# Designing a nanobody against a cysteine-rich VLP from Bacillales

Target, cysteine-rich VLP: MTCKGCLETVHYTKEEVHALVEEQLLFEENLVDEATYQNRLDECEKCPHLQYETTCGFCGCFVAFRAKLADKECPSPENKRWYKKKGVT

Starting nanobody, numbered sequentially rather than by an antibody scheme: QVQLQESGGGLVQAGGSLRLSCTASGRTDLTRYMGWFRQAPGKEREFVATVRWYDGRTDYADSVKGRFTISRDNAKNTVYLQMNSLKPEDTAVYYCAANLLFSSRSVSDVAYWGQGTQVTVSS

Computed backbone of the complex, before any changes:
């Protein structure tokens, strides 16, 4: 284990990442709706800075976690692919 | 946990057709892609086709383009693989696969596997 959030995905299977994300989301209250979540994930899928198919290269966070949070936006400094939204949870 | 059950395999003559089905239970919004891989005796498991669940976007291995069609039925939580113009080299165990989040042609990126169904194409 080295860096929280950025290199830990190298040590996890996709199933383990899924479980970690679902567990962490239980404590979050301000989530986007299903359509918004899927659209944000589509943008992350197209992004050349997606690492290990799990992690954003700009912030080092699991995209499956960050993209569900209404108060967050794409962390790209110049070409943000998605923006903050009003939560629906 | 996603559970996948394949059906529809069997023996067919070259040039023939088969339709495989895979029923999923326990799918969530993180299970965004479903598809098929296959494994011939003595060979590595290889990508065949995938479909993005929420909008139906598809991708195919070059070896099956134009002959195989993947589709899904939201109401039945089922993915289909229509296999036409079958060749002896299509003989393999076919595995239903579900990916977490993103499409990949790599076996190592699949999150959930079915148990497989045998397809045998005789010459």
């Amino acid at each position: 284990m080295t860096c929280k959030g950025c290199l830990e995905t190298v040590h996890y299977t996709k199933e383990e990442v899924h479980a970690l994300v679902e567990e962490q989301l239980l404590f979050e209250e301000n989530l986007v709706d299903e359509a918004t979540y899927q659209n944000r994930l589509d943008e992350c899928e197209k992004c050349p800075h997606l690492q290990y198919e799990t992690t954003c290269g700009f912030c080092g966070c699991f995209v499956a976690f960050r993209a569900k949070l209404a108060d967050k936006e794409c962390p790209s400094p110049e070409n943000k692919r998605w923006y903050k939204k009003k939560g629906v949870t | 946990q996603v559970q996948l059950q394949e059906s529809g395999g069997g023996l067919v003559q070259a040039g023939g057709s088969l339709r495989l089905s895979c029923t999923a239970s326990g799918r969530t919004d993180l299970t965004r892609y479903m598809g098929w891989f296959r494994q011939a005796p003595g060979k590595e498991r290889e990508f065949v086709a995938t479909v993005r669940w929420y909008d139906g976007r598809t991708d195919y291995a070059d070896s099956v383009k134009g002959r195989f069609t993947i589709s899904r039925d939201n109401a039945k939580n089922t993915v289909y693989l229509q296999m036409n113009s079958l060749k002896p080299e299509d003989t393999a165990v076919y595995y239903c696969a579900a990916n977490l989040l993103f499409s990949s042609r790599s076996v190592s990126d699949v999150a959930y596997w079915g148990q497989g169904t045998q397809v045998t194409v005789s010459s």

All structures and binding outcomes here are computed predictions, not measurements.

## CDR3 and its neighbors

Would S103N and S104L in CDR3 leave the nanobody binding any differently from the incumbent, the best design so far? Yes, the mutant is predicted to bind more weakly. N103 keeps the backbone hydrogen bond to the target's E45, and position 104 makes no lasting contact either way. The losses appear in CDR1, where D29 lets go of the target's Y37, Q38 and K68, for no obvious local reason.

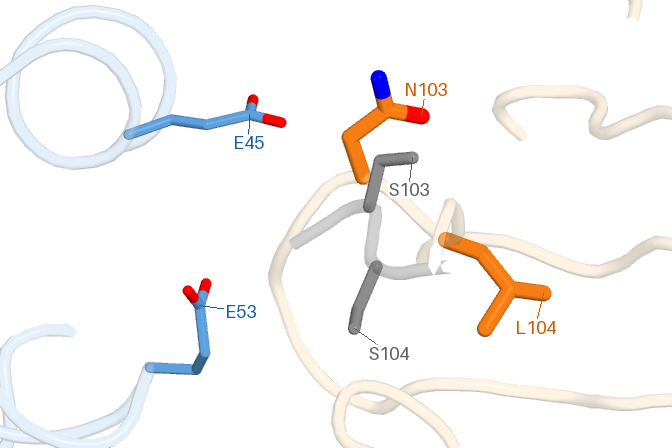
S103N and S104L beside E45 and E53, with old side chains gray, new ones orange and target residues blue. These views use one predicted model apiece and draw its polar contacts as dashes; some don't hold up in repeat predictions, and the text doesn't count them.

Does combining R57N in CDR2 with L100I and D109S in CDR3 make the nanobody less effective? No, it is predicted to be more effective, and all three substitutions carry forward. Position 57 stays out of contact, and I100 rests on the target's K14 and H18 as leucine did. D109 had a salt bridge to K14 but sat near the like-charged E53. Serine instead hydrogen-bonds to E53, while the binder's S108 backbone picks up K14. Relief of repulsion is a plausible explanation, though no substitution is tested alone.

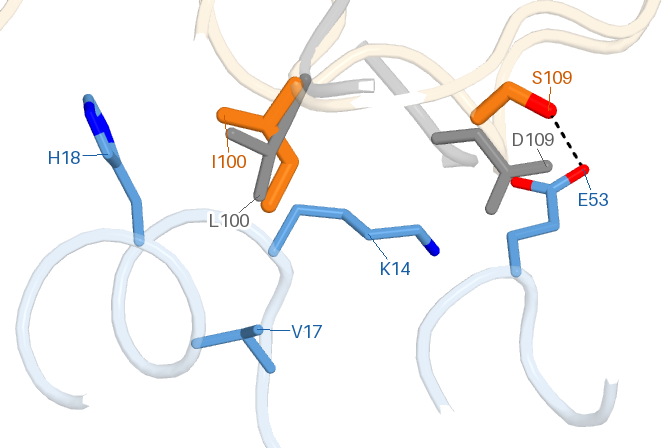
L100I and D109S with the target's K14, V17, H18 and E53.

## The surface around the target's L41 and E45

How do Y33R in CDR1 and F102Q in CDR3 affect the binder? The mutant probably falls far short of the incumbent, as the model cannot place it reliably. Y33 lay against the target's E45 and hydrogen-bonded to it, while F102 nestled among L41, C44, E45, L50, E53 and V63. Polar glutamine seems ill suited to that partly greasy site, but either lost ring could matter.

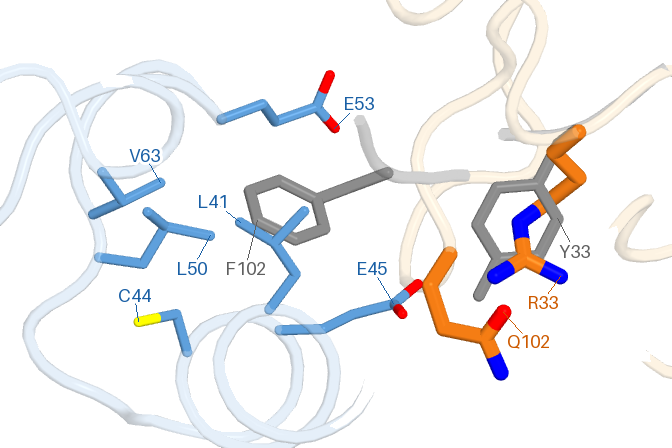
F102Q and Y33R laid onto the earlier design's pose, with the target's L41, C44, E45, L50, E53 and V63.

Does the set R32N, L101P and F102S improve binding, or is it a liability? It is a severe predicted liability, leaving no trustworthy pose. In CDR1, R32 formed salt bridges with the target's D42 and E45, which short, neutral asparagine cannot do. In CDR3, L101 covered the target's L41 and A64 next to F102. Proline constrains the backbone and serine offers little nonpolar surface, so several causes are possible.

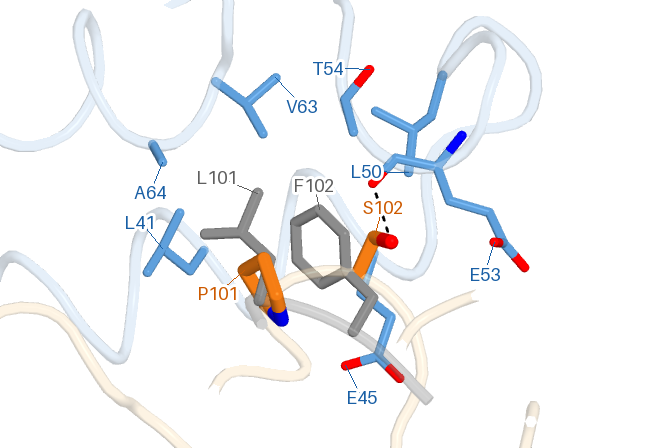
F102S and L101P with the target's L41, E45, L50, E53, T54, V63 and A64.

## CDR2 and the neighboring loops

Would Y54H in CDR2 change how the nanobody binds? Yes, modelled binding is stronger, and this mutant becomes the incumbent. Histidine keeps tyrosine's hydrogen bond to the target's D42 and its packing on Q38, with less contact against D42. The binder's R52 gains a salt bridge to E45, although S109 and Y112 lose hydrogen bonds. The smaller ring may let CDR2 settle better against this acidic helix.

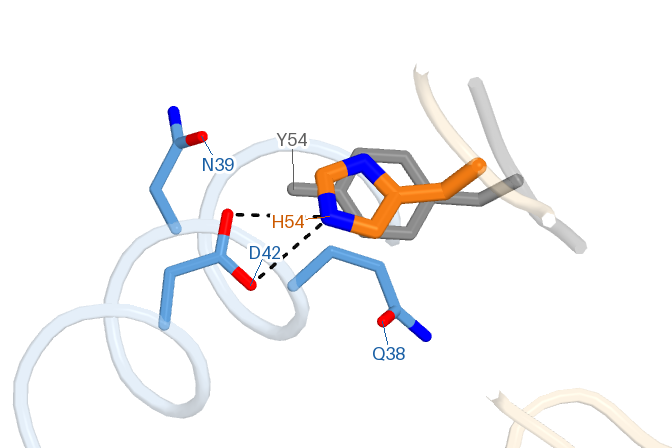
Y54H with the target's Q38, N39 and D42.

Do R52Y, F102L and A111K make the binder less effective? Yes, far less by prediction, and no convincing complex emerges. Tyrosine in CDR2 cannot reproduce R52's salt bridges to the target's D42 and E45. Leucine at 102 is hydrophobic but lacks the broad, flat ring, and lysine replaces a CDR3 alanine that only grazed the target's E15. Their shares cannot be separated.

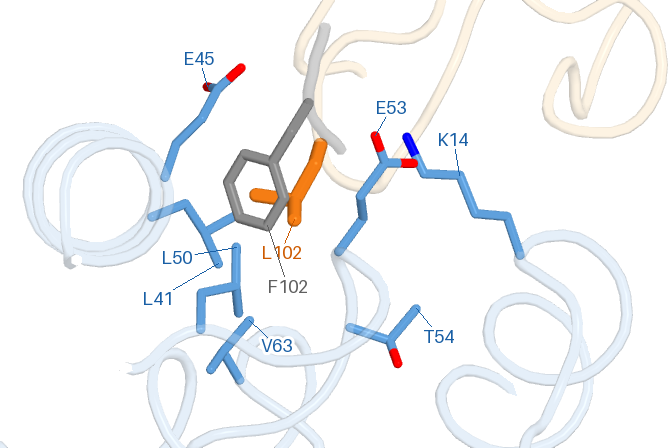
F102L with the target's K14, L41, E45, L50, E53, T54 and V63.

## CDR1 and CDR3 side chains

How does the binder fare with D29Q and Y33L in CDR1? It probably underperforms the incumbent. D29 sat near the target's acidic E22 and E34, but also paired with K68 and bonded to Q38 through its backbone. Glutamine merely brushes E22. Leucine at 33 loses both the hydrogen bond and the packing with E45. These lost attractions may outweigh any relief from removing the charge.

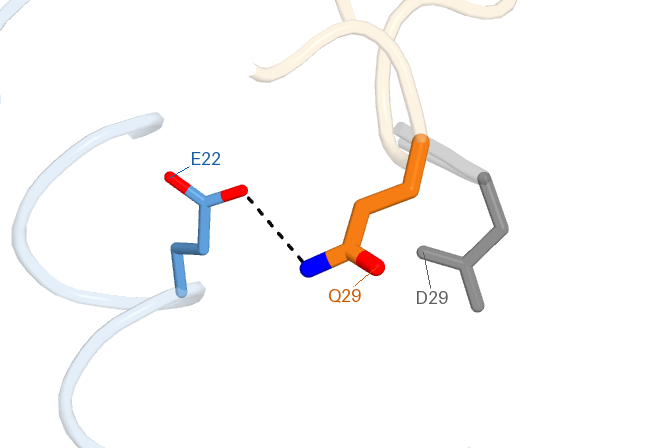
D29Q near the target's E22, with the old binder laid onto the new pose.

Are H54K, F102I and S109W a help or a liability? They are a large predicted liability, with no dependable placement on the target. Lysine might in principle pair with the target's D42, but it replaces the ring that rested on Q38. Isoleucine removes the aromatic at 102, and tryptophan adds bulk where S109's backbone bonded to the target's K14. Poor fit at any of these sites could be responsible.

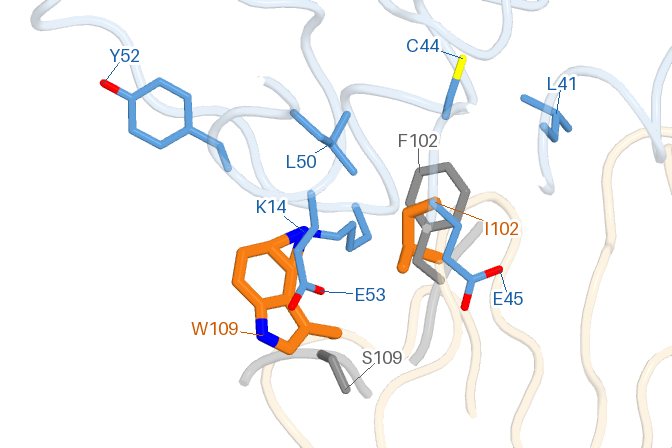
F102I and S109W with the target's K14, L41, C44, E45, L50, Y52 and E53.

## The target's K14, E15 and H18, and the surface nearby

Would S104H and A111F in CDR3 alter binding? Yes, it is predicted to be much weaker. Histidine drops the hydrogen bond that S104 makes to the target's E53 in the incumbent. F111 lies against K14 and E15, where alanine hardly reached, but the binder's I100 loses those same partners. The new ring may be displacing a useful contact.

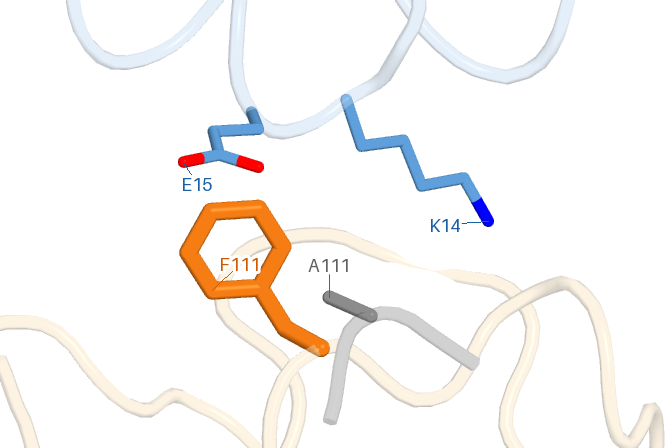
A111F with the target's K14 and E15.

Do L30V, S109N and A111K reduce the binder's effectiveness? Yes, the model rates this mutant far less effective. In CDR1, L30 spanned the target's H18, Y37 and A64, whereas the shorter valine reaches only H18. N109 adds hydrogen bonds to K14 and E53, and K111 forms a salt bridge with E15. Yet the binder's I100 leaves K14, and R52 leaves E45. New polar contacts apparently do not repay what is lost.

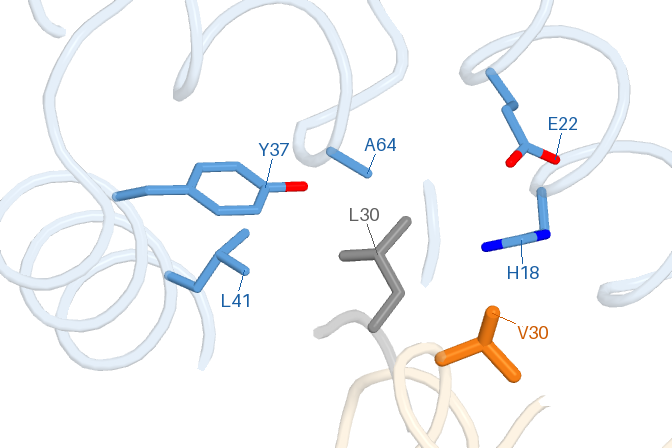
L30V with the target's H18, E22, Y37, L41 and A64.

What do D29S in CDR1 and Y112H in CDR3 do to the binder? The mutant probably outperforms the incumbent, and both substitutions are kept. Serine gives up the salt bridge to the target's K68 and escapes the like charges of E22 and E34. Unlike glutamine earlier, it preserves the backbone bond to Q38. H112 loses tyrosine's contact with E15, while the backbones of the binder's I100 and F102 gain hydrogen bonds to K14. Less repulsion or a better-seated CDR3 could explain the gain.

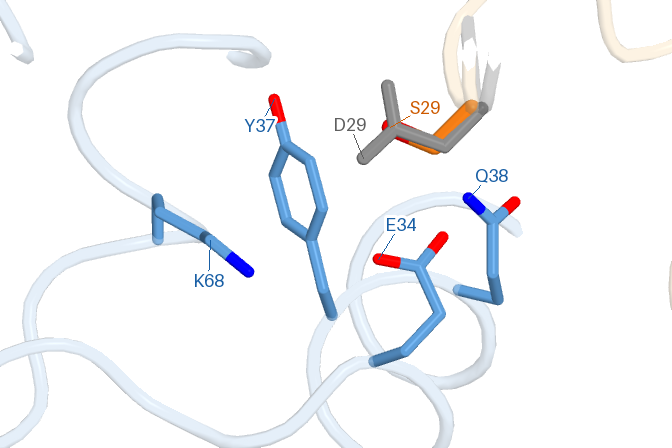
D29S with the target's E34, Y37, Q38 and K68.

## Across the acidic helix and its surroundings

Does combining H54T, F102Y and A111N help binding or hinder it? It is predicted to hinder it. T54 still touches the target's Q38 but loses D42, and N111 contacts K14 where alanine met E15. Y102 scarcely touches E45 and abandons the rest of phenylalanine's site, while the binder's S103 loses its backbone bond to E45. The added hydroxyl may be hard to accommodate there.

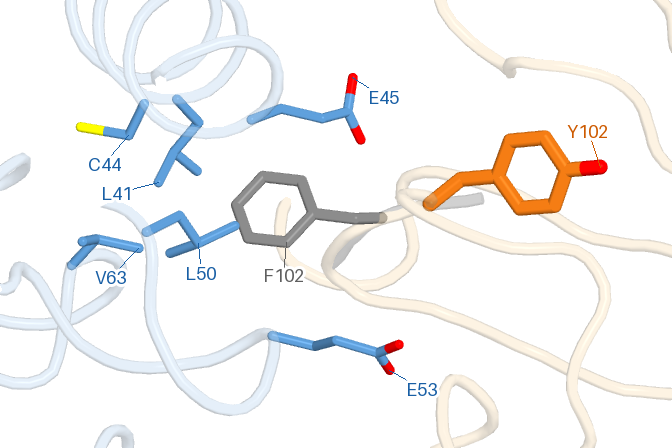
F102Y with the target's L41, C44, E45, L50, E53 and V63.

Would Y33F and I100M leave the nanobody binding any differently? Yes, far more weakly in the model. F33 still lies on the target's E45 but has no hydroxyl to bond with it. M100 keeps the packing on K14 and H18, yet loses E15 and the backbone bond to K14. Conservative-looking swaps thus remove hydrogen bonds in both loops, and either loss could contribute.

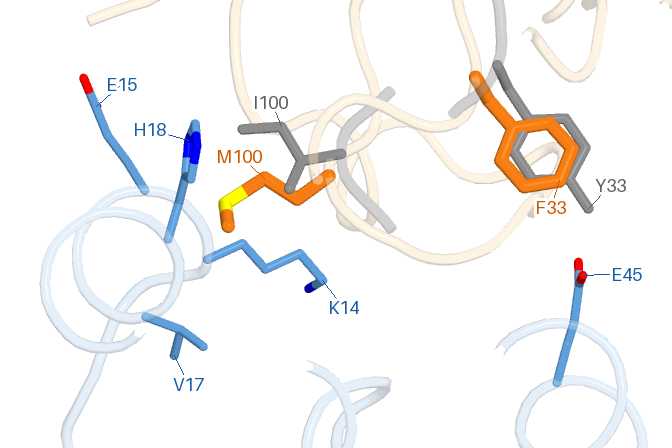
I100M and Y33F with the target's K14, E15, V17, H18 and E45.

Does R32Y make the binder less effective? Yes, drastically so by prediction, and the mutant has no reliable pose. Arginine packed against the target's Q38 and L41, hydrogen-bonded to Q38 and formed salt bridges with D42 and E45. Tyrosine offers bulk and a hydroxyl but no charge. Because this substitution stands alone, it is the clearest evidence that the site favors a long, positive side chain.

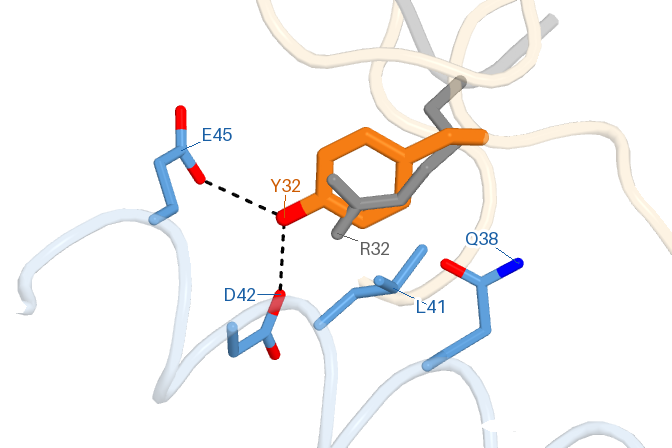
R32Y with the target's Q38, L41, D42 and E45.

How does the mutant with S29A, F102S and V110I compare? It probably underperforms the incumbent. A29 retains the backbone bond to the target's Q38, and CDR3 position 110 remains marginal, skimming K14 instead of E15. S102 touches only E53, vacating L41, L50 and V63, which likely costs hydrophobic burial. A pose survives here, so losing phenylalanine does not always abolish the modelled complex.

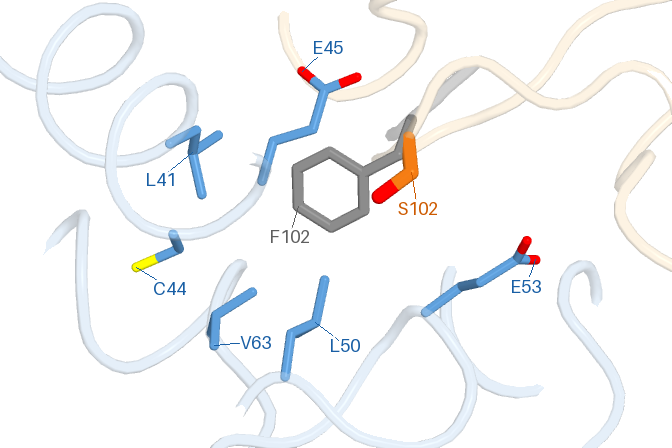
F102S with the target's L41, C44, E45, L50, E53 and V63.

Do R32F, I100Y and F102L improve binding, or are they a liability? They are a major predicted liability, and the model finds no credible arrangement. F32 cannot form salt bridges with the target's D42 and E45, Y100 puts a large ring where isoleucine fitted against K14, E15 and H18, and L102 shrinks the central nonpolar contact. Judging from R32Y, losing arginine could suffice.

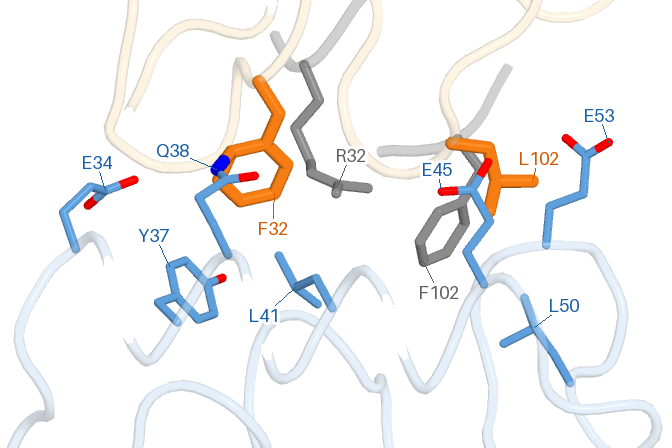
F102L and R32F with the target's E34, Y37, Q38, L41, E45, L50 and E53.

Would Y33Q, H54E and F102L change binding? Yes, it is expected to be much weaker, and the binder's position becomes uncertain. Glutamine removes the ring that lay on the target's E45, glutamate brings a negative charge where histidine bonded to D42, and leucine again replaces F102. Repulsion and lost packing are both plausible causes.

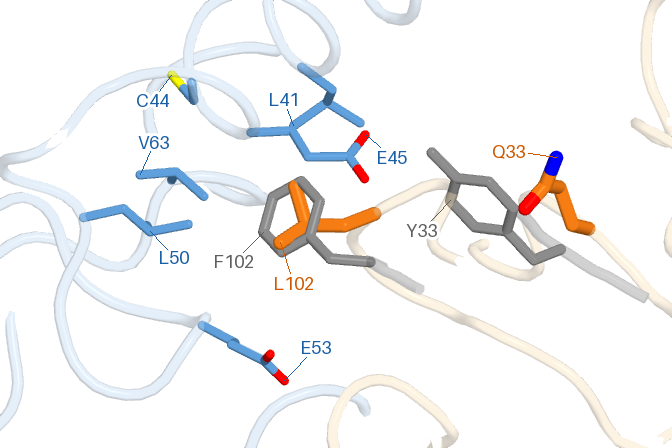
F102L and Y33Q with the target's L41, C44, E45, L50, E53 and V63.

## What the target wants from a binder

The best design overall carries D29S, Y54H, R57N, L100I, D109S and Y112H. It has a confidently modelled interface and is predicted to bind far better than the starting nanobody.

Its sequence: QVQLQESGGGLVQAGGSLRLSCTASGRTSLTRYMGWFRQAPGKEREFVATVRWHDGNTDYADSVKGRFTISRDNAKNTVYLQMNSLKPEDTAVYYCAANILFSSRSVSSVAHWGQGTQVTVSS

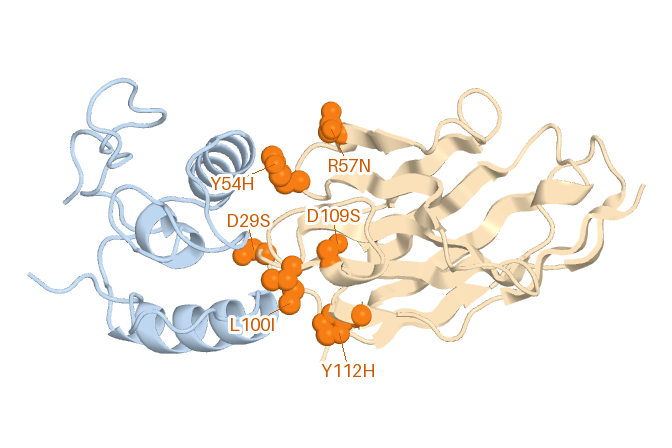
The final complex, with the target pale blue, the binder pale orange and side chains that differ from the start as orange spheres.

The predictions favor positive charge and hydrogen-bond donors facing the target's D42 and E45: arginine at binder positions 32 and 52, tyrosine at 33 and histidine at 54. Only the preferences at 32 and 54 are supported by single substitutions.

They also favor phenylalanine at binder position 102, set among the target's L41, L50 and V63. Every mutant replacing it fares worse, though each carries other changes. On either side, branched hydrophobic residues appear to suit the surface, with the binder's L30 on H18, Y37 and A64, and its I100 on K14, E15 and H18.

At the edges, the predictions lean toward small, neutral side chains, with serine at binder positions 29 and 109 and alanine at 111. They argue against acids near the target's acidic residues, extra bulk beside its K14 and E15, and new contacts that come at the expense of established ones.